Q: What surface of the target does the antibody cover?

A: On this glyoxalase from Thiotrichales, the site spans hydrophobic strand residues, neighboring loops and a short acidic helix. The structures and binding effects are model predictions, and experiments might show otherwise.

Q: Each chain is numbered sequentially, and the target reads: MLETLKKPGRFCWNGLVTHDVDGAKQFYSELFGWQMEDTVCGEMSLTILSVDGDEIGDIMKMPEDVGETPSMWGGYVTVEDVDLSAARAVKMGGAICVPAQDIPDCGRFCVIKDPQGAMLSLFSHSK

The starting heavy and light chains are: VH: QVQLVQSGAEVKKPGASVKVSCKASGYILYFLPIHWVRQAPGQRPEWMGWIIFLDGRTKYSQKFQDRVNLTRDTSASTVFMELINLRFEDTAIYYCIRTYGKNPWGQGTLVTVSS VL: EIVLTQSPLSLPVTLGQPASISCRSSQDLRDSDGDNILNWFQQRPGQSPRRLIYKGSNRISGVPDRFSGSGSGTDFTLRISRVEAEDIGVYYCMQHIQVPLTFGQGTRLEIK

Structure prediction before any mutation:
């Protein structure tokens, strides 16, 4: 990840959860020329997205058992301290959807909802 | 690695309700459901419903939809299954489960309904 | 609702011998990627189920390699190449391609 994306307030990652991974890979590789690398994390298949060797996000398959959940992108914004930013978001009329938790060897994240109901992931990089 | 840790055994009378908690410790995939199943003595597990941790959305088994309520507390990383108007045939071990990972089952919560 | 039918329901086995358990589904369990959305679980007496196999044939990390899964679509098999005393319990197949999640009847494995 580029050092400029680690600065607080910047989007640093984008995840797509989709019902059709192959269709999405074809669509976005043709539309944007993204490089795509399939990998496996445990039992979960991921497609890592990159531009000029810089990883920008991933594609994951939506499991069949969640039914009619729409395919969608989710953004991650870098913050200095996820716990403090989450607390501030709540004070400002937002809500916590996913409480702050560690991602081993990577950092810490949460998911908030703004007062209008839009969700956003917050991420702090390990130092 | 995520562990699902449930509340302890309960003894209830017919007509009462029970609320079982399931705490997720470690990293969880917040857009995937936590399912609830029960296993009566000598029987196969039976699906009751699911809840998505991210937004609290639920889906219920037709059999249980009038008696089960699934909720979550995001600050405690915990989901809850409440079953009301208990009957003797509700005596079972209740499990929270996920459909991925090495240890996808909670340890189970025995609910005994007796007079 | 997808019905899973296991056979046999009772499986007495001599220690050290192989065992095979069949699971047949009323519907094809392959998702849009062709993956078989079928698990095998072992439930030892007094314990919660333990995941052995996912996607029909993939062994969970830490599960002994004497356990293997095979099959596709509607017909699946769990095989234990050499049964050990610790393998006593009930084995279930489960599908999660759709809700309700459904389980086979269970196969009770016992040592003769």

The first trial puts aspartate in place of heavy Gly26, in CDR-H1. What happens?

A: The starting design has no reliable pose to show what the glycine touches. Predicted binding is stronger, making this variant the incumbent, the best design so far. Asp26 only grazes target Gln101, which hardly explains the gain.

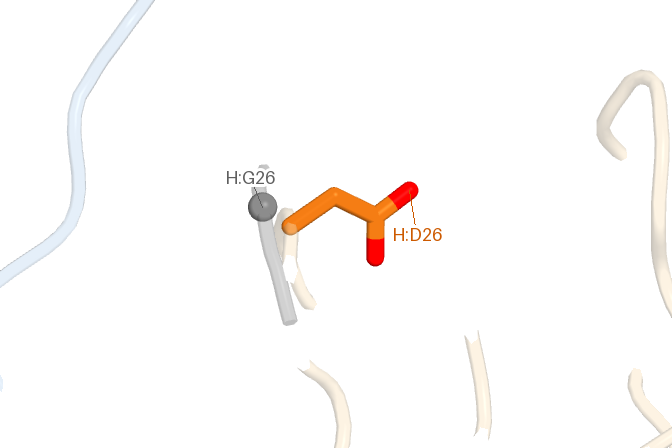
Aspartate in place of heavy Gly26, with no target residue near enough to draw; close-ups show old side chains gray, new ones orange and target residues blue. The close-ups each come from a single predicted structure, whose polar contacts are dashed; the text counts only contacts that most of the models share.

Q: What about tyrosine in place of heavy Phe31, leucine in place of heavy Ile52 and glutamine in place of light Ser32?

A: Phe31 rests on target Val17 and Met60, Ile52 meets Val66, and Ser32 hydrogen-bonds through its backbone to Glu64. The variant is a poorer predicted binder and is dropped. Its pose is too uncertain to suggest a cause.

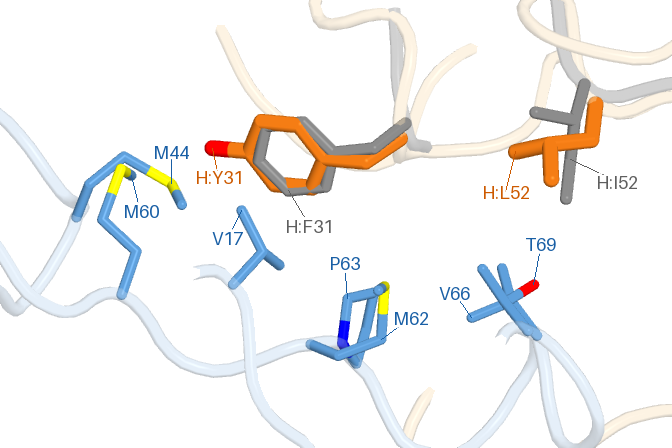
Tyrosine and leucine in place of heavy Phe31 and Ile52, near target Val17, Met60 and Val66.

Q: Next come tyrosine in place of heavy Leu32, glutamine in place of heavy Tyr100 and serine in place of light Asp31.

A: Leu32 lies against target Pro63, Tyr100 brushes Glu43, and Asp31 skims Lys61 and Glu64. The combination is computed to be favorable, and all three enter the incumbent. Tyr32 spans Met44 and Pro63, Gln100 still brushes Glu43, and Ser31 settles against Glu64. Heavy Pro33 and His35 gain contact with target Asp65, though light Ser32 loses its hydrogen bond. Broader packing and less negative charge beside the acidic helix may both help.

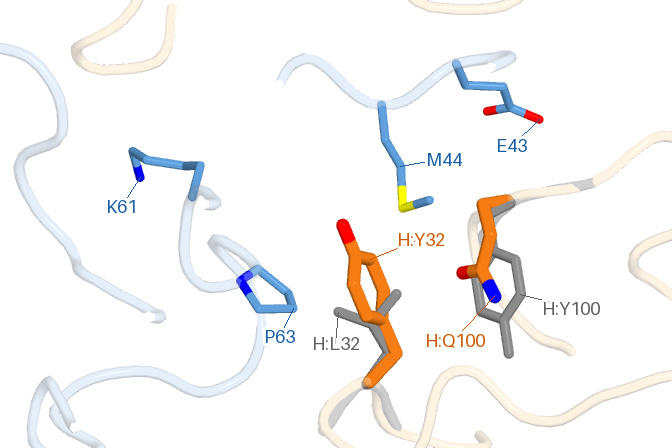
Tyrosine and glutamine in place of heavy Leu32 and Tyr100, near target Glu43, Met44 and Pro63.

Q: And aspartate in place of heavy Tyr32?

A: The ring covers target Met44 and Pro63. Predicted binding is much weaker, so tyrosine stays. Aspartate scarcely reaches Pro63, and heavy Phe31 loses target Met60, although it gains Met72 and heavy Thr99 bonds to Asp65. A short, charged side chain probably suits this nonpolar patch badly.

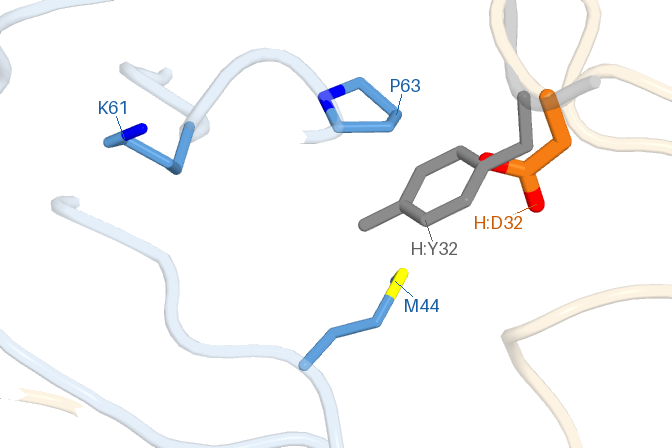
Aspartate in place of heavy Tyr32, near target Met44 and Pro63.

Q: How does threonine fare in place of heavy Asp55, in CDR-H2?

A: Asp55 sits against target Met119. The substitution is computed to be unfavorable and is discarded. Threonine makes only glancing contact, perhaps because its branched shape fits less well.

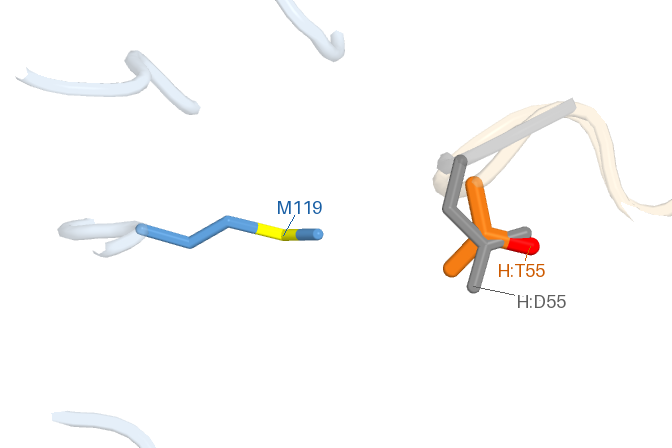
Threonine in place of heavy Asp55, beside target Met119.

Q: Suppose leucine goes in place of both heavy Tyr32 and light Ile97?

A: Tyr32 contacts target Met44 and Pro63, and Ile97 contacts Glu64. This is a poorer predicted binder than the incumbent, which stands. Leu97 keeps Glu64 and heavy Thr99 gains a hydrogen bond to Asp65, but Leu32 holds only Pro63. Reduced coverage is a plausible cause, though the pairing leaves it uncertain.

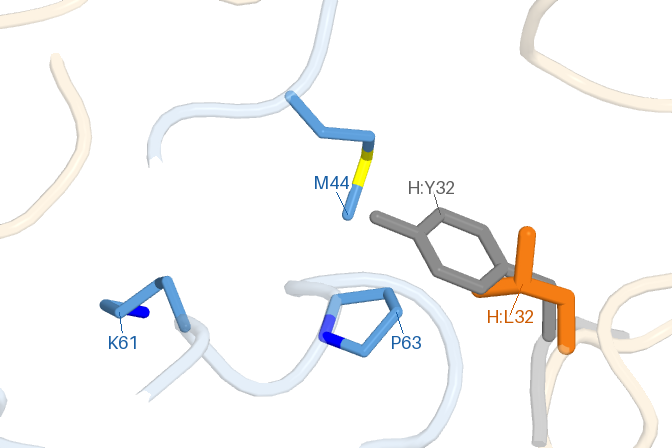
Leucine in place of heavy Tyr32, near target Met44 and Pro63.

Q: What does tyrosine do in place of light Asp33, in CDR-L1?

A: The aspartate leans on target Lys61. Predicted binding comes out weaker, and Asp33 is retained. Tyrosine touches Val21, Ser45, Leu46 and Lys61 and hydrogen-bonds to Thr47 and the Ile59 backbone, while light Ser31 loses target Glu64. The added contacts may not repay that loss and the removal of a negative charge beside lysine.

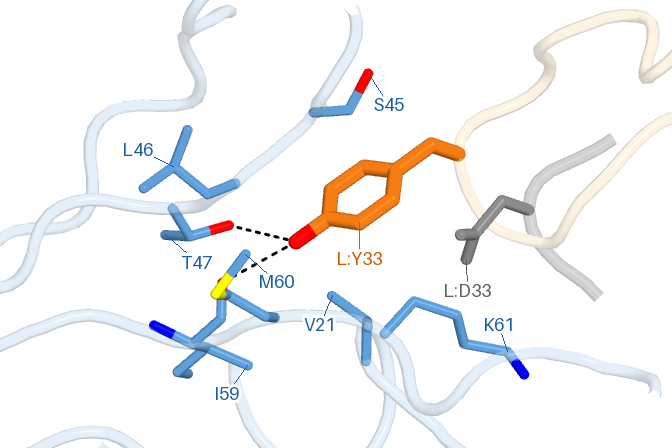
Tyrosine in place of light Asp33, near target Val21, Thr47 and Lys61.

Q: And isoleucine in place of heavy Pro33?

A: Proline nestles against target Asp65 and Val66. The change is computed to be unfavorable, so proline remains. Isoleucine trades Asp65 for Pro63. Heavy Tyr27 and Phe31 find new partners, but Phe31 leaves target Met60 and heavy Tyr30 leaves Val98 and Val111. Proline's rigidity probably helps position the loop's aromatic rings.

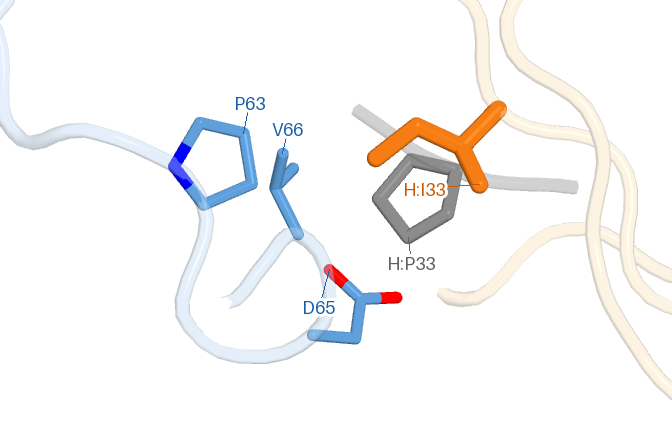
Isoleucine in place of heavy Pro33, near target Pro63, Asp65 and Val66.

Q: Now take valine in place of heavy Leu29, with tyrosine in place of both light His96 and Ile97.

A: Leu29 meets target Met44, His96 grazes Glu64 and Asp65, and Ile97 presses on Glu64. Together they give a poorer predicted binder, and none is kept. Valine preserves the Met44 contact, but both tyrosines merely skim the acidic pair, and light Asp33 loses target Lys61. The larger rings may seat CDR-L3 less well.

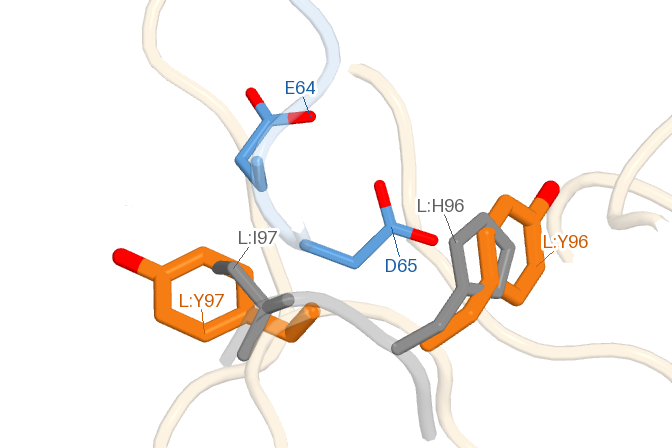
Tyrosine in place of light His96 and Ile97, near target Glu64 and Asp65.

Q: What follows from glutamine in place of heavy Phe31 and arginine in place of light Lys55?

A: Phe31 covers target Val17, Met60 and Pro63, while Lys55 hydrogen-bonds to the Glu43 backbone. Predicted binding is weaker, leaving the incumbent unchanged. Arginine keeps that bond, but glutamine only brushes Val17 and Met60, so losing the ring is the likelier cause.

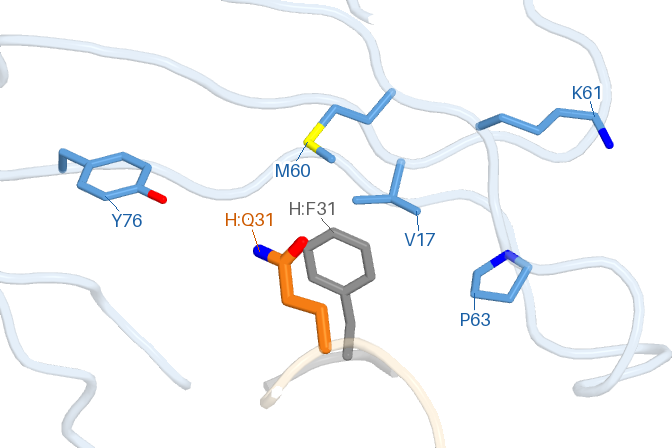
Glutamine in place of heavy Phe31, near target Val17, Met60 and Pro63.

Q: How about leucine in place of heavy Tyr32 with arginine in place of heavy Gln100?

A: Tyr32 lies across target Met44 and Pro63, and Gln100 lightly touches Glu43. The pair is computed to be strongly unfavorable and is set aside. No dependable pose emerges. Earlier designs with Leu32 do have one, so arginine may add a problem despite the nearby glutamate.

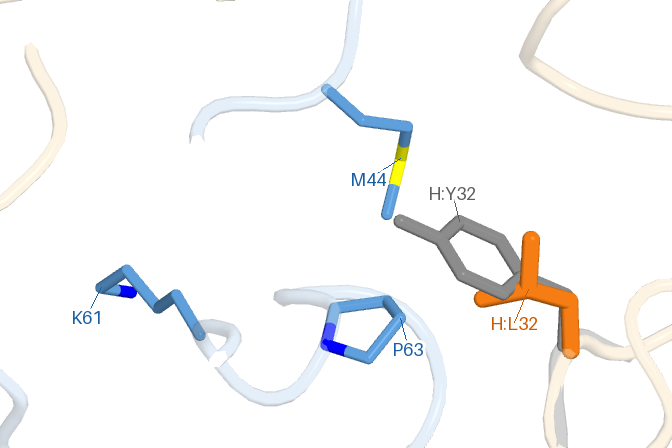
Leucine in place of heavy Tyr32, near target Met44, Lys61 and Pro63.

Q: Consider methionine in place of heavy Tyr32, leucine in place of heavy Phe53 and lysine in place of light Tyr54.

A: These rings contact target Met44 and Pro63, Pro99, and Glu43, respectively. Predicted binding is weaker, and all three stay. The replacements barely reach Met44, Cys97 and Glu43, and the pose shifts. Heavy Tyr30 and Phe31 gain contacts around target Val98, but heavy Ile28, Leu29 and Tyr30 lose Gln101, Met44 and Val111. The rings may jointly steady the binder.

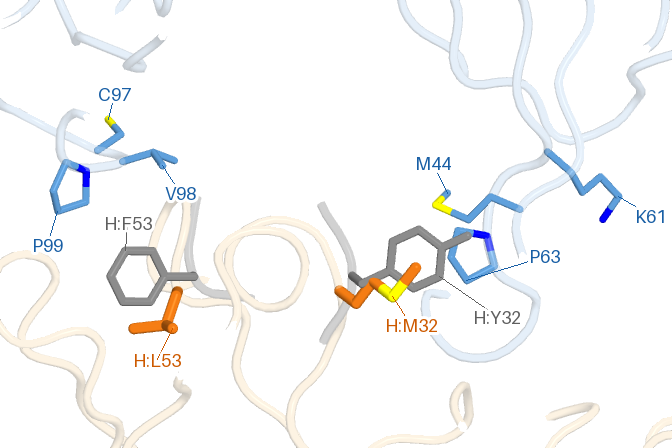
Methionine and leucine in place of heavy Tyr32 and Phe53, near target Met44, Pro63 and Pro99.

Q: What of asparagine in place of heavy Leu29 and histidine in place of heavy Phe31?

A: Leu29 rests on target Met44, and Phe31 on Val17, Met60 and Pro63. The result is a better predicted binder and becomes the incumbent. Histidine's flat ring keeps all three partners, while asparagine only grazes Met44. These contacts do not explain the gain, and neither substitution can be credited alone.

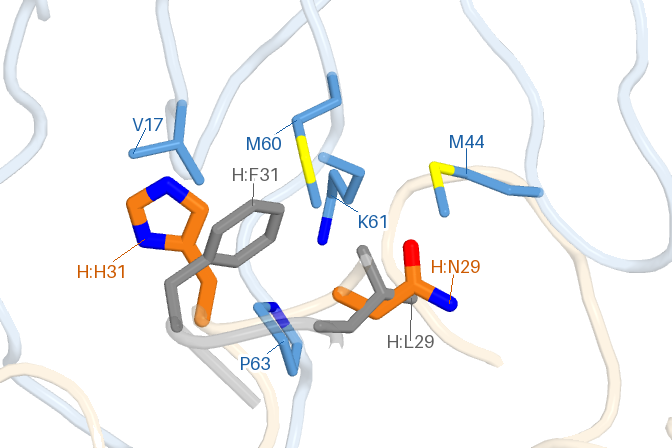
Asparagine and histidine in place of heavy Leu29 and Phe31, near target Val17, Met44, Met60 and Pro63.

Q: And arginine in place of heavy Pro33, plus histidine in place of heavy Gly101?

A: Pro33 contacts target Asp65 and Val66, and the Gly101 backbone hydrogen-bonds to Glu43. Predicted binding is far weaker, so both are rejected. Without a trustworthy pose, crowding or distorted loops are only guesses.

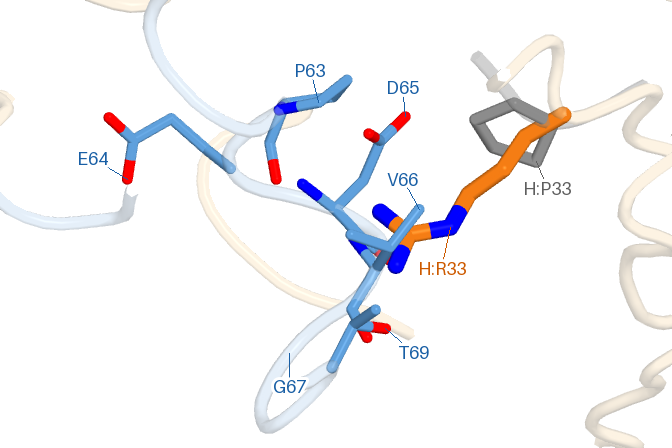
Arginine in place of heavy Pro33, laid onto the incumbent's pose near target Asp65 and Val66.

Q: Which design is best overall?

A: The one carrying heavy Asp26, Asn29, His31, Tyr32 and Gln100 with light Ser31. It is a far better predicted binder than the start, and its interface is confidently modelled: VH: QVQLVQSGAEVKKPGASVKVSCKASDYINYHYPIHWVRQAPGQRPEWMGWIIFLDGRTKYSQKFQDRVNLTRDTSASTVFMELINLRFEDTAIYYCIRTQGKNPWGQGTLVTVSS VL: EIVLTQSPLSLPVTLGQPASISCRSSQDLRSSDGDNILNWFQQRPGQSPRRLIYKGSNRISGVPDRFSGSGSGTDFTLRISRVEAEDIGVYYCMQHIQVPLTFGQGTRLEIK

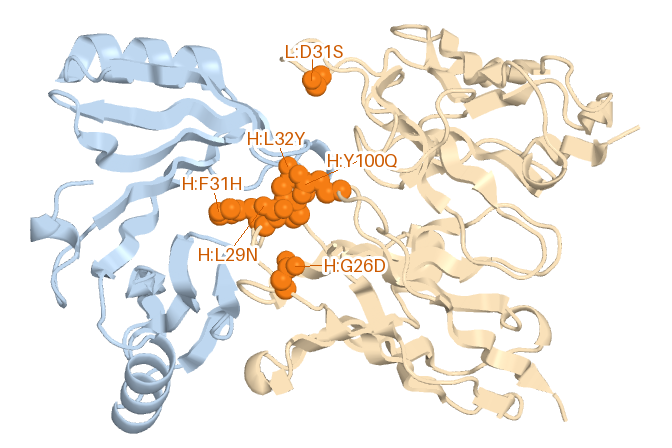
The final complex, target pale blue and binder pale orange, with side chains differing from the start as orange spheres.

Q: What does this target want from a binder?

A: The predictions favor rings in CDR-H1: heavy His31 over target Val17, Met60 and Pro63, Tyr32 on Pro63, and rigid Pro33 against Asp65 and Val66. Heavy Tyr30, never varied, covers target Val98, Phe109 and Val111 and hydrogen-bonds to Tyr76. Heavy Ile52, Phe53 and Leu54 extend the hydrophobic contact.

Polar partners complete the modelled interface. Heavy His35 bonds to target Asp65, light Arg51 forms a salt bridge with Glu43, and the heavy Gly101 backbone bonds to that glutamate too. Light Asp33 suits target Lys61, and neutral light Ser31 and Ile97 sit against Glu64.

The predictions disfavor aspartate at heavy 32, isoleucine at heavy 33, threonine at heavy 55 and tyrosine at light 33. Less certainly, they argue against swapping contacting rings for flexible chains or adding arginine simply because an acid lies nearby.